Mutations in a minibinder designed against ferredoxin

The target was ferredoxin from Phormidium ambiguum IAM M-71.

Target sequence: MSTKTVLVCQSKACRKLGAAKVLAVFLAHSVPEVTVIGSTCLGQCGNGPMVLIEPEHIWYDRVNPDEVPAVIERHLKNDKPVLTMLYAKFHPKLK

Starting binder sequence: PLSEEDAKEYLMLARIVLHRYVNGIPTEEEAKEMLRSDLEEITGGIKITEEDIEEVFKTLLDMYRRGASKEEMLKAAKKVINEILERKLNS

All structures and binding effects described here were inferred by computation, and none was observed in an experiment.

Variant 1. The mutation S37->I, in helix 2 of the binder, was predicted to boost binding relative to the starting design. The small, polar serine had made no consistent contact with the target, whereas isoleucine just reached target L83. A larger nonpolar side chain may have suited the neighborhood of this leucine, although the contact was too light to explain the gain with certainty. This variant became the parent, meaning the best design so far and the basis for the mutations that followed.

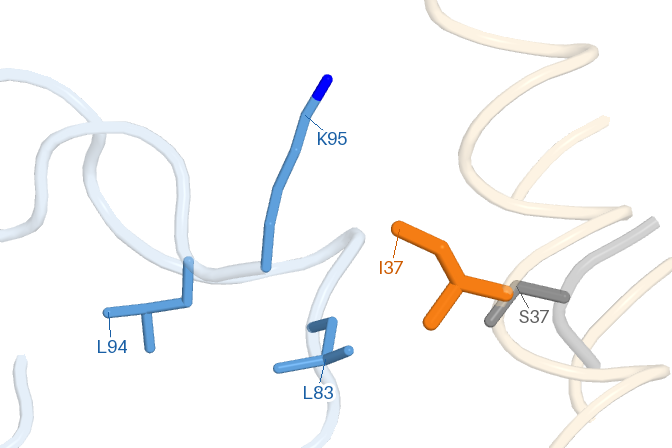
Binder mutation S37->I near target L83, L94 and K95, with the old side chain in gray, the new one in orange and target residues in blue. The close-ups each come from a single predicted structure, whose polar contacts are dashed; only those that persist from model to model count as bonds in the text.

Variant 2. E9->W, in binder helix 1, was predicted to diminish binding sharply. In the parent, E9 lay against target R74 and formed a salt bridge with it. With tryptophan there, the binder could not be placed reliably on the target, so no new contacts could be assigned. Tryptophan can stack against arginine but cannot balance its charge, and the lost ion pair, the added bulk or both may have been responsible. The parent kept E9.

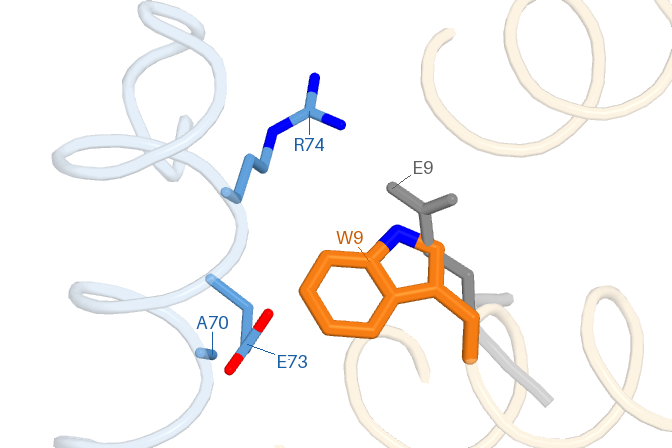
Binder mutation E9->W with target A70, E73 and R74.

Variant 3. Shortening I16 in binder helix 1 with I16->V was predicted to diminish binding. Valine touched the same target residues as isoleucine, namely E67, T84 and M85. Elsewhere, binder M12 gained a contact with target E73, and binder H19 one with target N64. The contacts therefore did not explain the decline, though a side chain shorter by one carbon may have filled the space less snugly. The parent was unchanged.

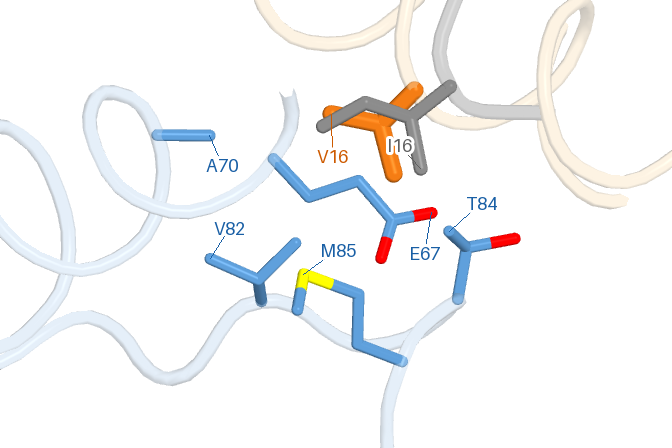
Binder mutation I16->V with target E67, A70, V82, T84 and M85.

Variant 4. With R20->A in binder helix 1, predicted binding was greatly diminished. The arginine had formed salt bridges with target D61 and E67, hydrogen-bonded to the backbone of target D61 and R62, and rested against target M85. The alanine variant had no dependable docking position. A methyl group offers neither the reach, the charge nor the hydrogen-bond donors of arginine, which suggested that R20 anchored the binder between the target's loop and the neighboring helix. The mutation was discarded.

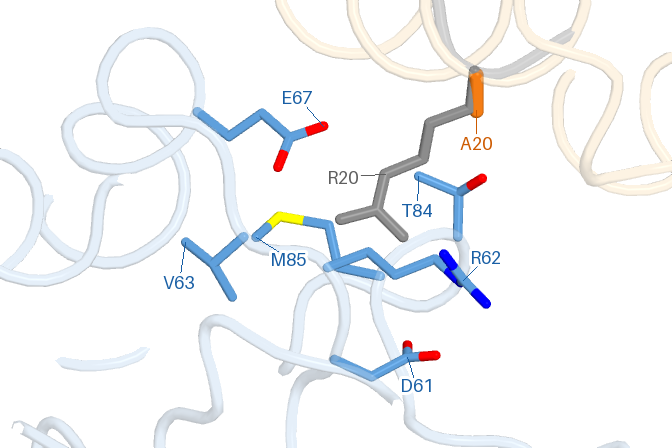
Binder mutation R20->A, overlaid on the parent's pose, with target D61, R62, V63, E67, T84 and M85.

Variant 5. M12->E, L13->F and H19->R, made together in binder helix 1, were predicted to diminish binding substantially. In the parent, M12 contacted target A70 and R74, L13 also leaned on R74, and H19 grazed target N64 and E67. The arrangement of the mutated complex was uncertain. Glutamate might have been unwelcome beside the nonpolar A70, and phenylalanine might have crowded R74, but the effect could not be traced to any single mutation. None was retained from this variant.

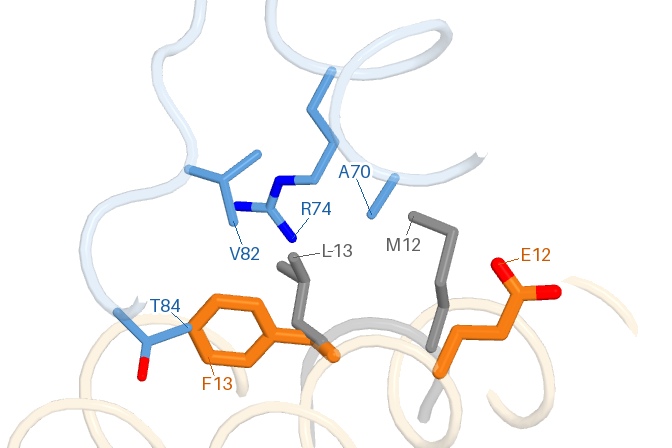
Binder mutations L13->F and M12->E with target A70, R74, V82 and T84.

Variant 6. The charge reversal E41->R, in binder helix 2, was predicted to diminish binding severely. E41 had formed salt bridges with target R74 and K80, and no credible bound arrangement emerged once it was replaced. Arginine probably exchanged attraction for repulsion beside these basic residues. Together with variant 2, this suggested that the surface around target R74 favored acidic partners from both binder helices. E41 stayed in the parent.

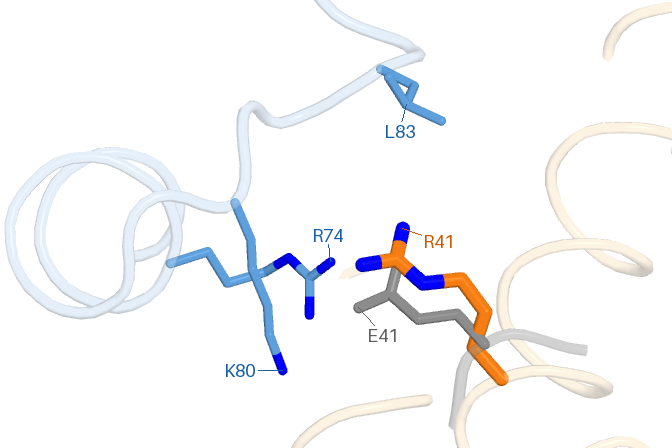
Binder mutation E41->R with target R74, K80 and L83.

Variant 7. R20->Q, in binder helix 1, was predicted to diminish binding by a wide margin. The parent's links from R20 to target D61, R62, E67 and M85 gave way to a complex whose geometry could not be trusted. Glutamine can donate hydrogen bonds, but it is shorter than arginine and neutral, so it cannot form salt bridges with D61 and E67. Polarity alone thus appeared insufficient at this position, and arginine was kept.

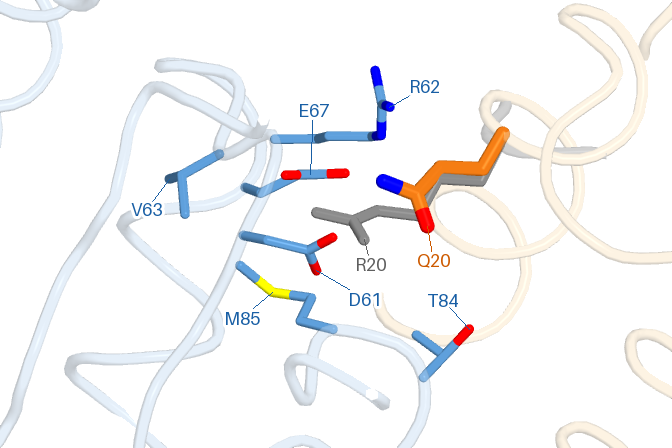
Binder mutation R20->Q, overlaid on the parent's pose, with target D61, R62, V63, E67, T84 and M85.

Variant 8. Combining L13->P and R20->M in binder helix 1 with E30->Q in helix 2 greatly diminished predicted binding. The mutations replaced the leucine that touched target R74, the arginine that engaged target D61 and E67, and a glutamate that paired with target K93. No reliable binding mode was found. Proline tends to disrupt helices, methionine lacks arginine's charged tip, and glutamine cannot sustain a salt bridge. Losing R20 might have been enough, given variants 4 and 7, but the contributions were not separated. The parent remained as it was.

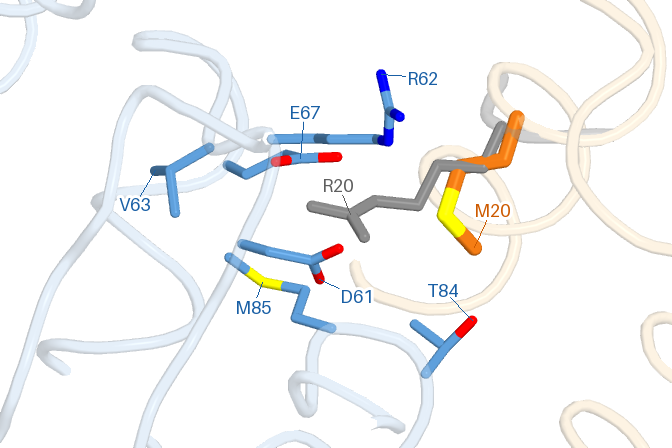
Binder mutation R20->M, overlaid on the parent's pose, with target D61, R62, V63, E67, T84 and M85.

Variant 9. E9->D and R20->E in binder helix 1, together with I25->E in the following loop, were predicted to diminish binding markedly. In the parent, E9 paired with target R74, R20 paired with target D61 and E67, and I25 lay against target R62. The variant's position on the target was unresolved. Glutamate at position 20 would have faced like charges, a plausible cause of the decline. The shorter acid at position 9 and the new charge at position 25 could not be judged independently, and all three mutations were dropped.

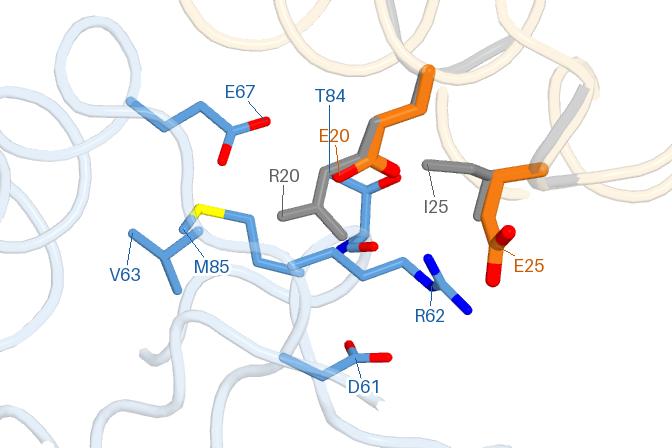
Binder mutations R20->E and I25->E, overlaid on the parent's pose, with target D61, R62, V63, E67, T84 and M85.

Variant 10. For I16->K, in binder helix 1, the prediction was a large loss of binding. Isoleucine had nestled among target E67, T84 and M85, whereas the lysine variant yielded no trustworthy complex. Although E67 offered a possible ionic partner, lysine would have brought a long, charged side chain into a space partly lined by methionine and the methyl group of threonine. The site seemed to prefer a compact nonpolar residue, and the mutation was not adopted.

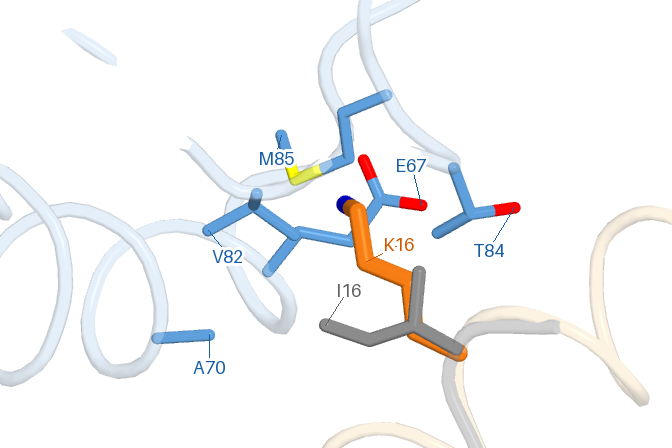
Binder mutation I16->K, overlaid on the parent's pose, with target E67, A70, V82, T84 and M85.

Variant 11. M12->L, a conservative exchange in binder helix 1, was predicted to diminish binding. Methionine had touched both A70 and R74 on the target helix, while leucine kept only the contact with A70. Both side chains are hydrophobic, so shape was the likelier cause: the branched leucine may have been less able than the long, flexible methionine to extend along this surface. The parent retained M12.

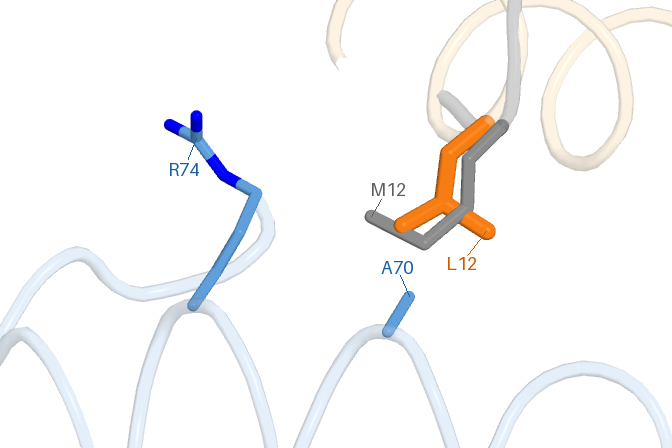
Binder mutation M12->L with target A70 and R74.

Variant 12. I25->L, in the loop between binder helices 1 and 2, was predicted to leave binding essentially unchanged. Leucine rested against target R62 as isoleucine had, and binder H19 gained a hydrogen bond to target N64 without an evident net benefit. Arginine has a nonpolar stretch below its charged tip, and either isomer could presumably cover it. With no advantage to the exchange, I25 was kept.

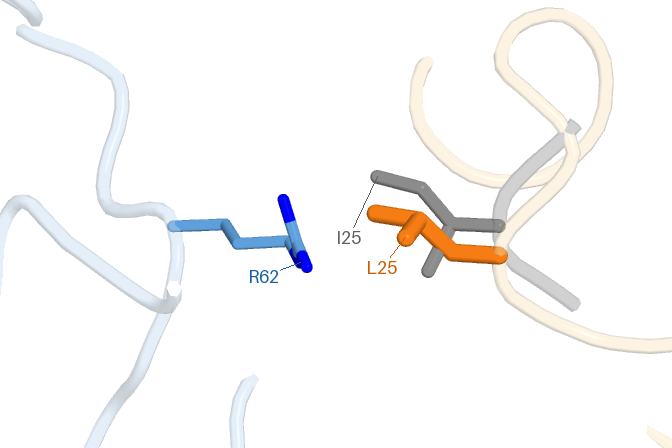
Binder mutation I25->L with target R62.

Variant 13. P26->L, in the same binder loop, was predicted to boost binding strongly. Proline had formed no persistent contact with the target, and leucine only brushed target T84. So light a contact did not by itself account for the size of the gain. Leucine may have extended the nonpolar surface around T84, which binder V17 and M34 also contacted, or removing proline's backbone constraint may have let the loop settle more favorably. This variant, carrying I37 and L26, became the parent.

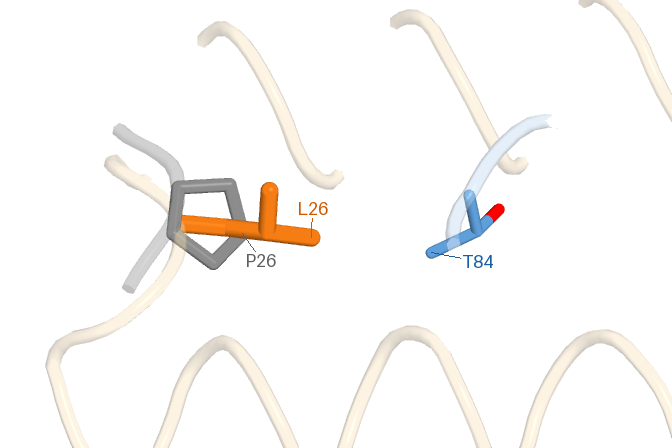
Binder mutation P26->L with target T84.

Variant 14. Removing the side chain at position 12 of binder helix 1, through M12->G, was predicted to diminish binding. The contacts of methionine with target A70 and R74 disappeared, and glycine made no lasting ones of its own. As with leucine, reduced coverage of the target helix was a reasonable explanation, and glycine's low helix propensity may have added to the cost. M12 was retained.

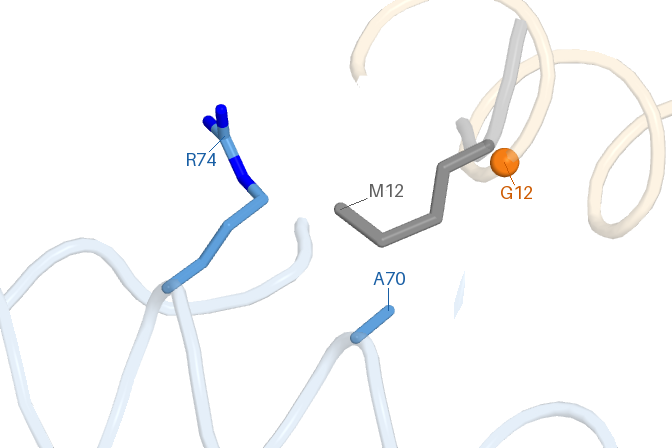
Binder mutation M12->G with target A70 and R74.

Variant 15. I16->V and H19->R in binder helix 1, combined with K75->E in helix 4, were predicted to boost binding. V16 preserved the contacts with target E67, T84 and M85. H19 had hydrogen-bonded to target N64, whereas R19 lay along N64 and E67 and formed a salt bridge with E67. Position 75 had no regular contact with the target in either form, and binder E9 gained a close contact with target R74. The new salt bridge was a plausible source of the gain, particularly as I16->V alone had been unfavorable in an earlier parent, but no variant tested H19->R by itself. All three mutations passed into the new parent.

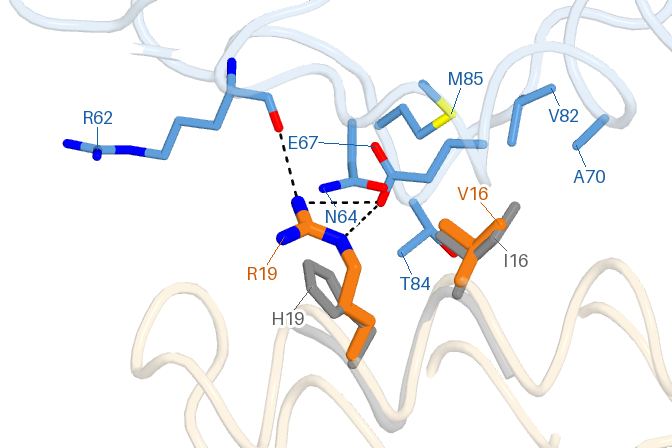
Binder mutations I16->V and H19->R with target R62, N64, E67, A70, V82, T84 and M85.

Variant 16. R19->N, in binder helix 1, was predicted to diminish binding. Asparagine formed a hydrogen bond with target E67, but the salt bridge and the close fit along target N64 and E67 were lost. A short, neutral donor was apparently an incomplete substitute for a long, positively charged side chain. This supported a contribution from R19, which stayed in the parent.

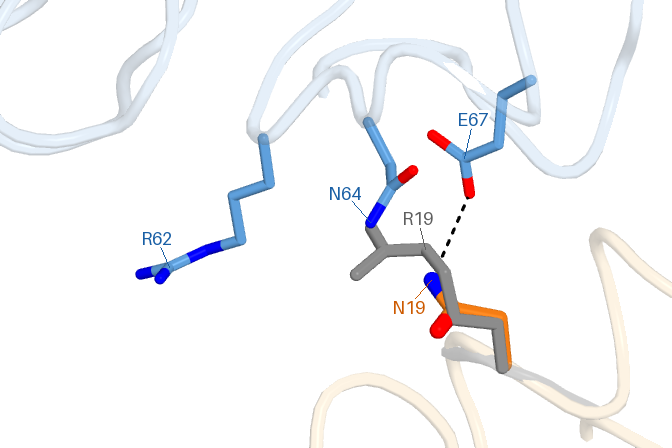
Binder mutation R19->N with target R62, N64 and E67.

Variant 17. With M12->Y in binder helix 1, binding was predicted to diminish considerably. In this parent, methionine contacted target A70 and E73, whereas tyrosine touched target P69 instead. The rigid ring probably could not occupy methionine's place and was displaced along the target helix. As the leucine and glycine variants had also suggested, this position seemed to need a slender, flexible side chain with sufficient reach. The mutation was discarded.

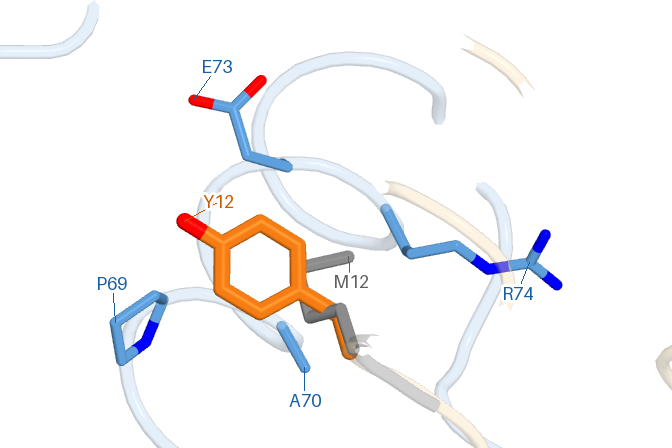
Binder mutation M12->Y with target P69, A70, E73 and R74.

The best design overall was variant 15, which carried I16->V, H19->R, P26->L, S37->I and K75->E. Its interface was modelled with confidence, and it was predicted to bind far better than the starting design.

Final binder sequence: PLSEEDAKEYLMLARVVLRRYVNGILTEEEAKEMLRIDLEEITGGIKITEEDIEEVFKTLLDMYRRGASKEEMLEAAKKVINEILERKLNS

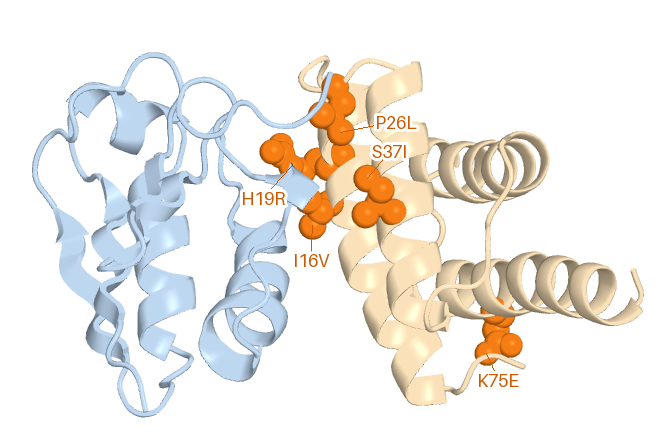
The whole final complex, with the target in pale blue, the binder in pale orange and the side chains that differ from the starting design as orange spheres.

The predictions favored a binder that matched two oppositely charged regions of this target. Toward the acidic D61 and E67, they favored arginine at binder position 20, which also bonded to the target's loop backbone, supported by arginine at position 19. Toward the basic R74 and K80, they favored glutamate at binder position 41, with another at position 9 facing R74.

Around these salt bridges, the predictions favored well-fitted nonpolar side chains: methionine at binder position 12 against target A70, and a compact branched residue at position 16 against target E67, T84 and M85. Isoleucine was preferred there in the direct comparison, although the best design carried valine. Isoleucine and leucine served about equally at position 25 beside target R62. Leucine at position 26 and isoleucine at position 37 improved predicted binding despite only marginal contact with target T84 and L83. Binder L13, V17 and M34 completed the modelled interface but were never varied individually.

The changes to avoid, according to the predictions, were replacing R20, reversing the charge at position 41, putting tryptophan at position 9 or lysine at position 16, shortening R19 to asparagine, and exchanging M12 for glycine, leucine or especially tyrosine.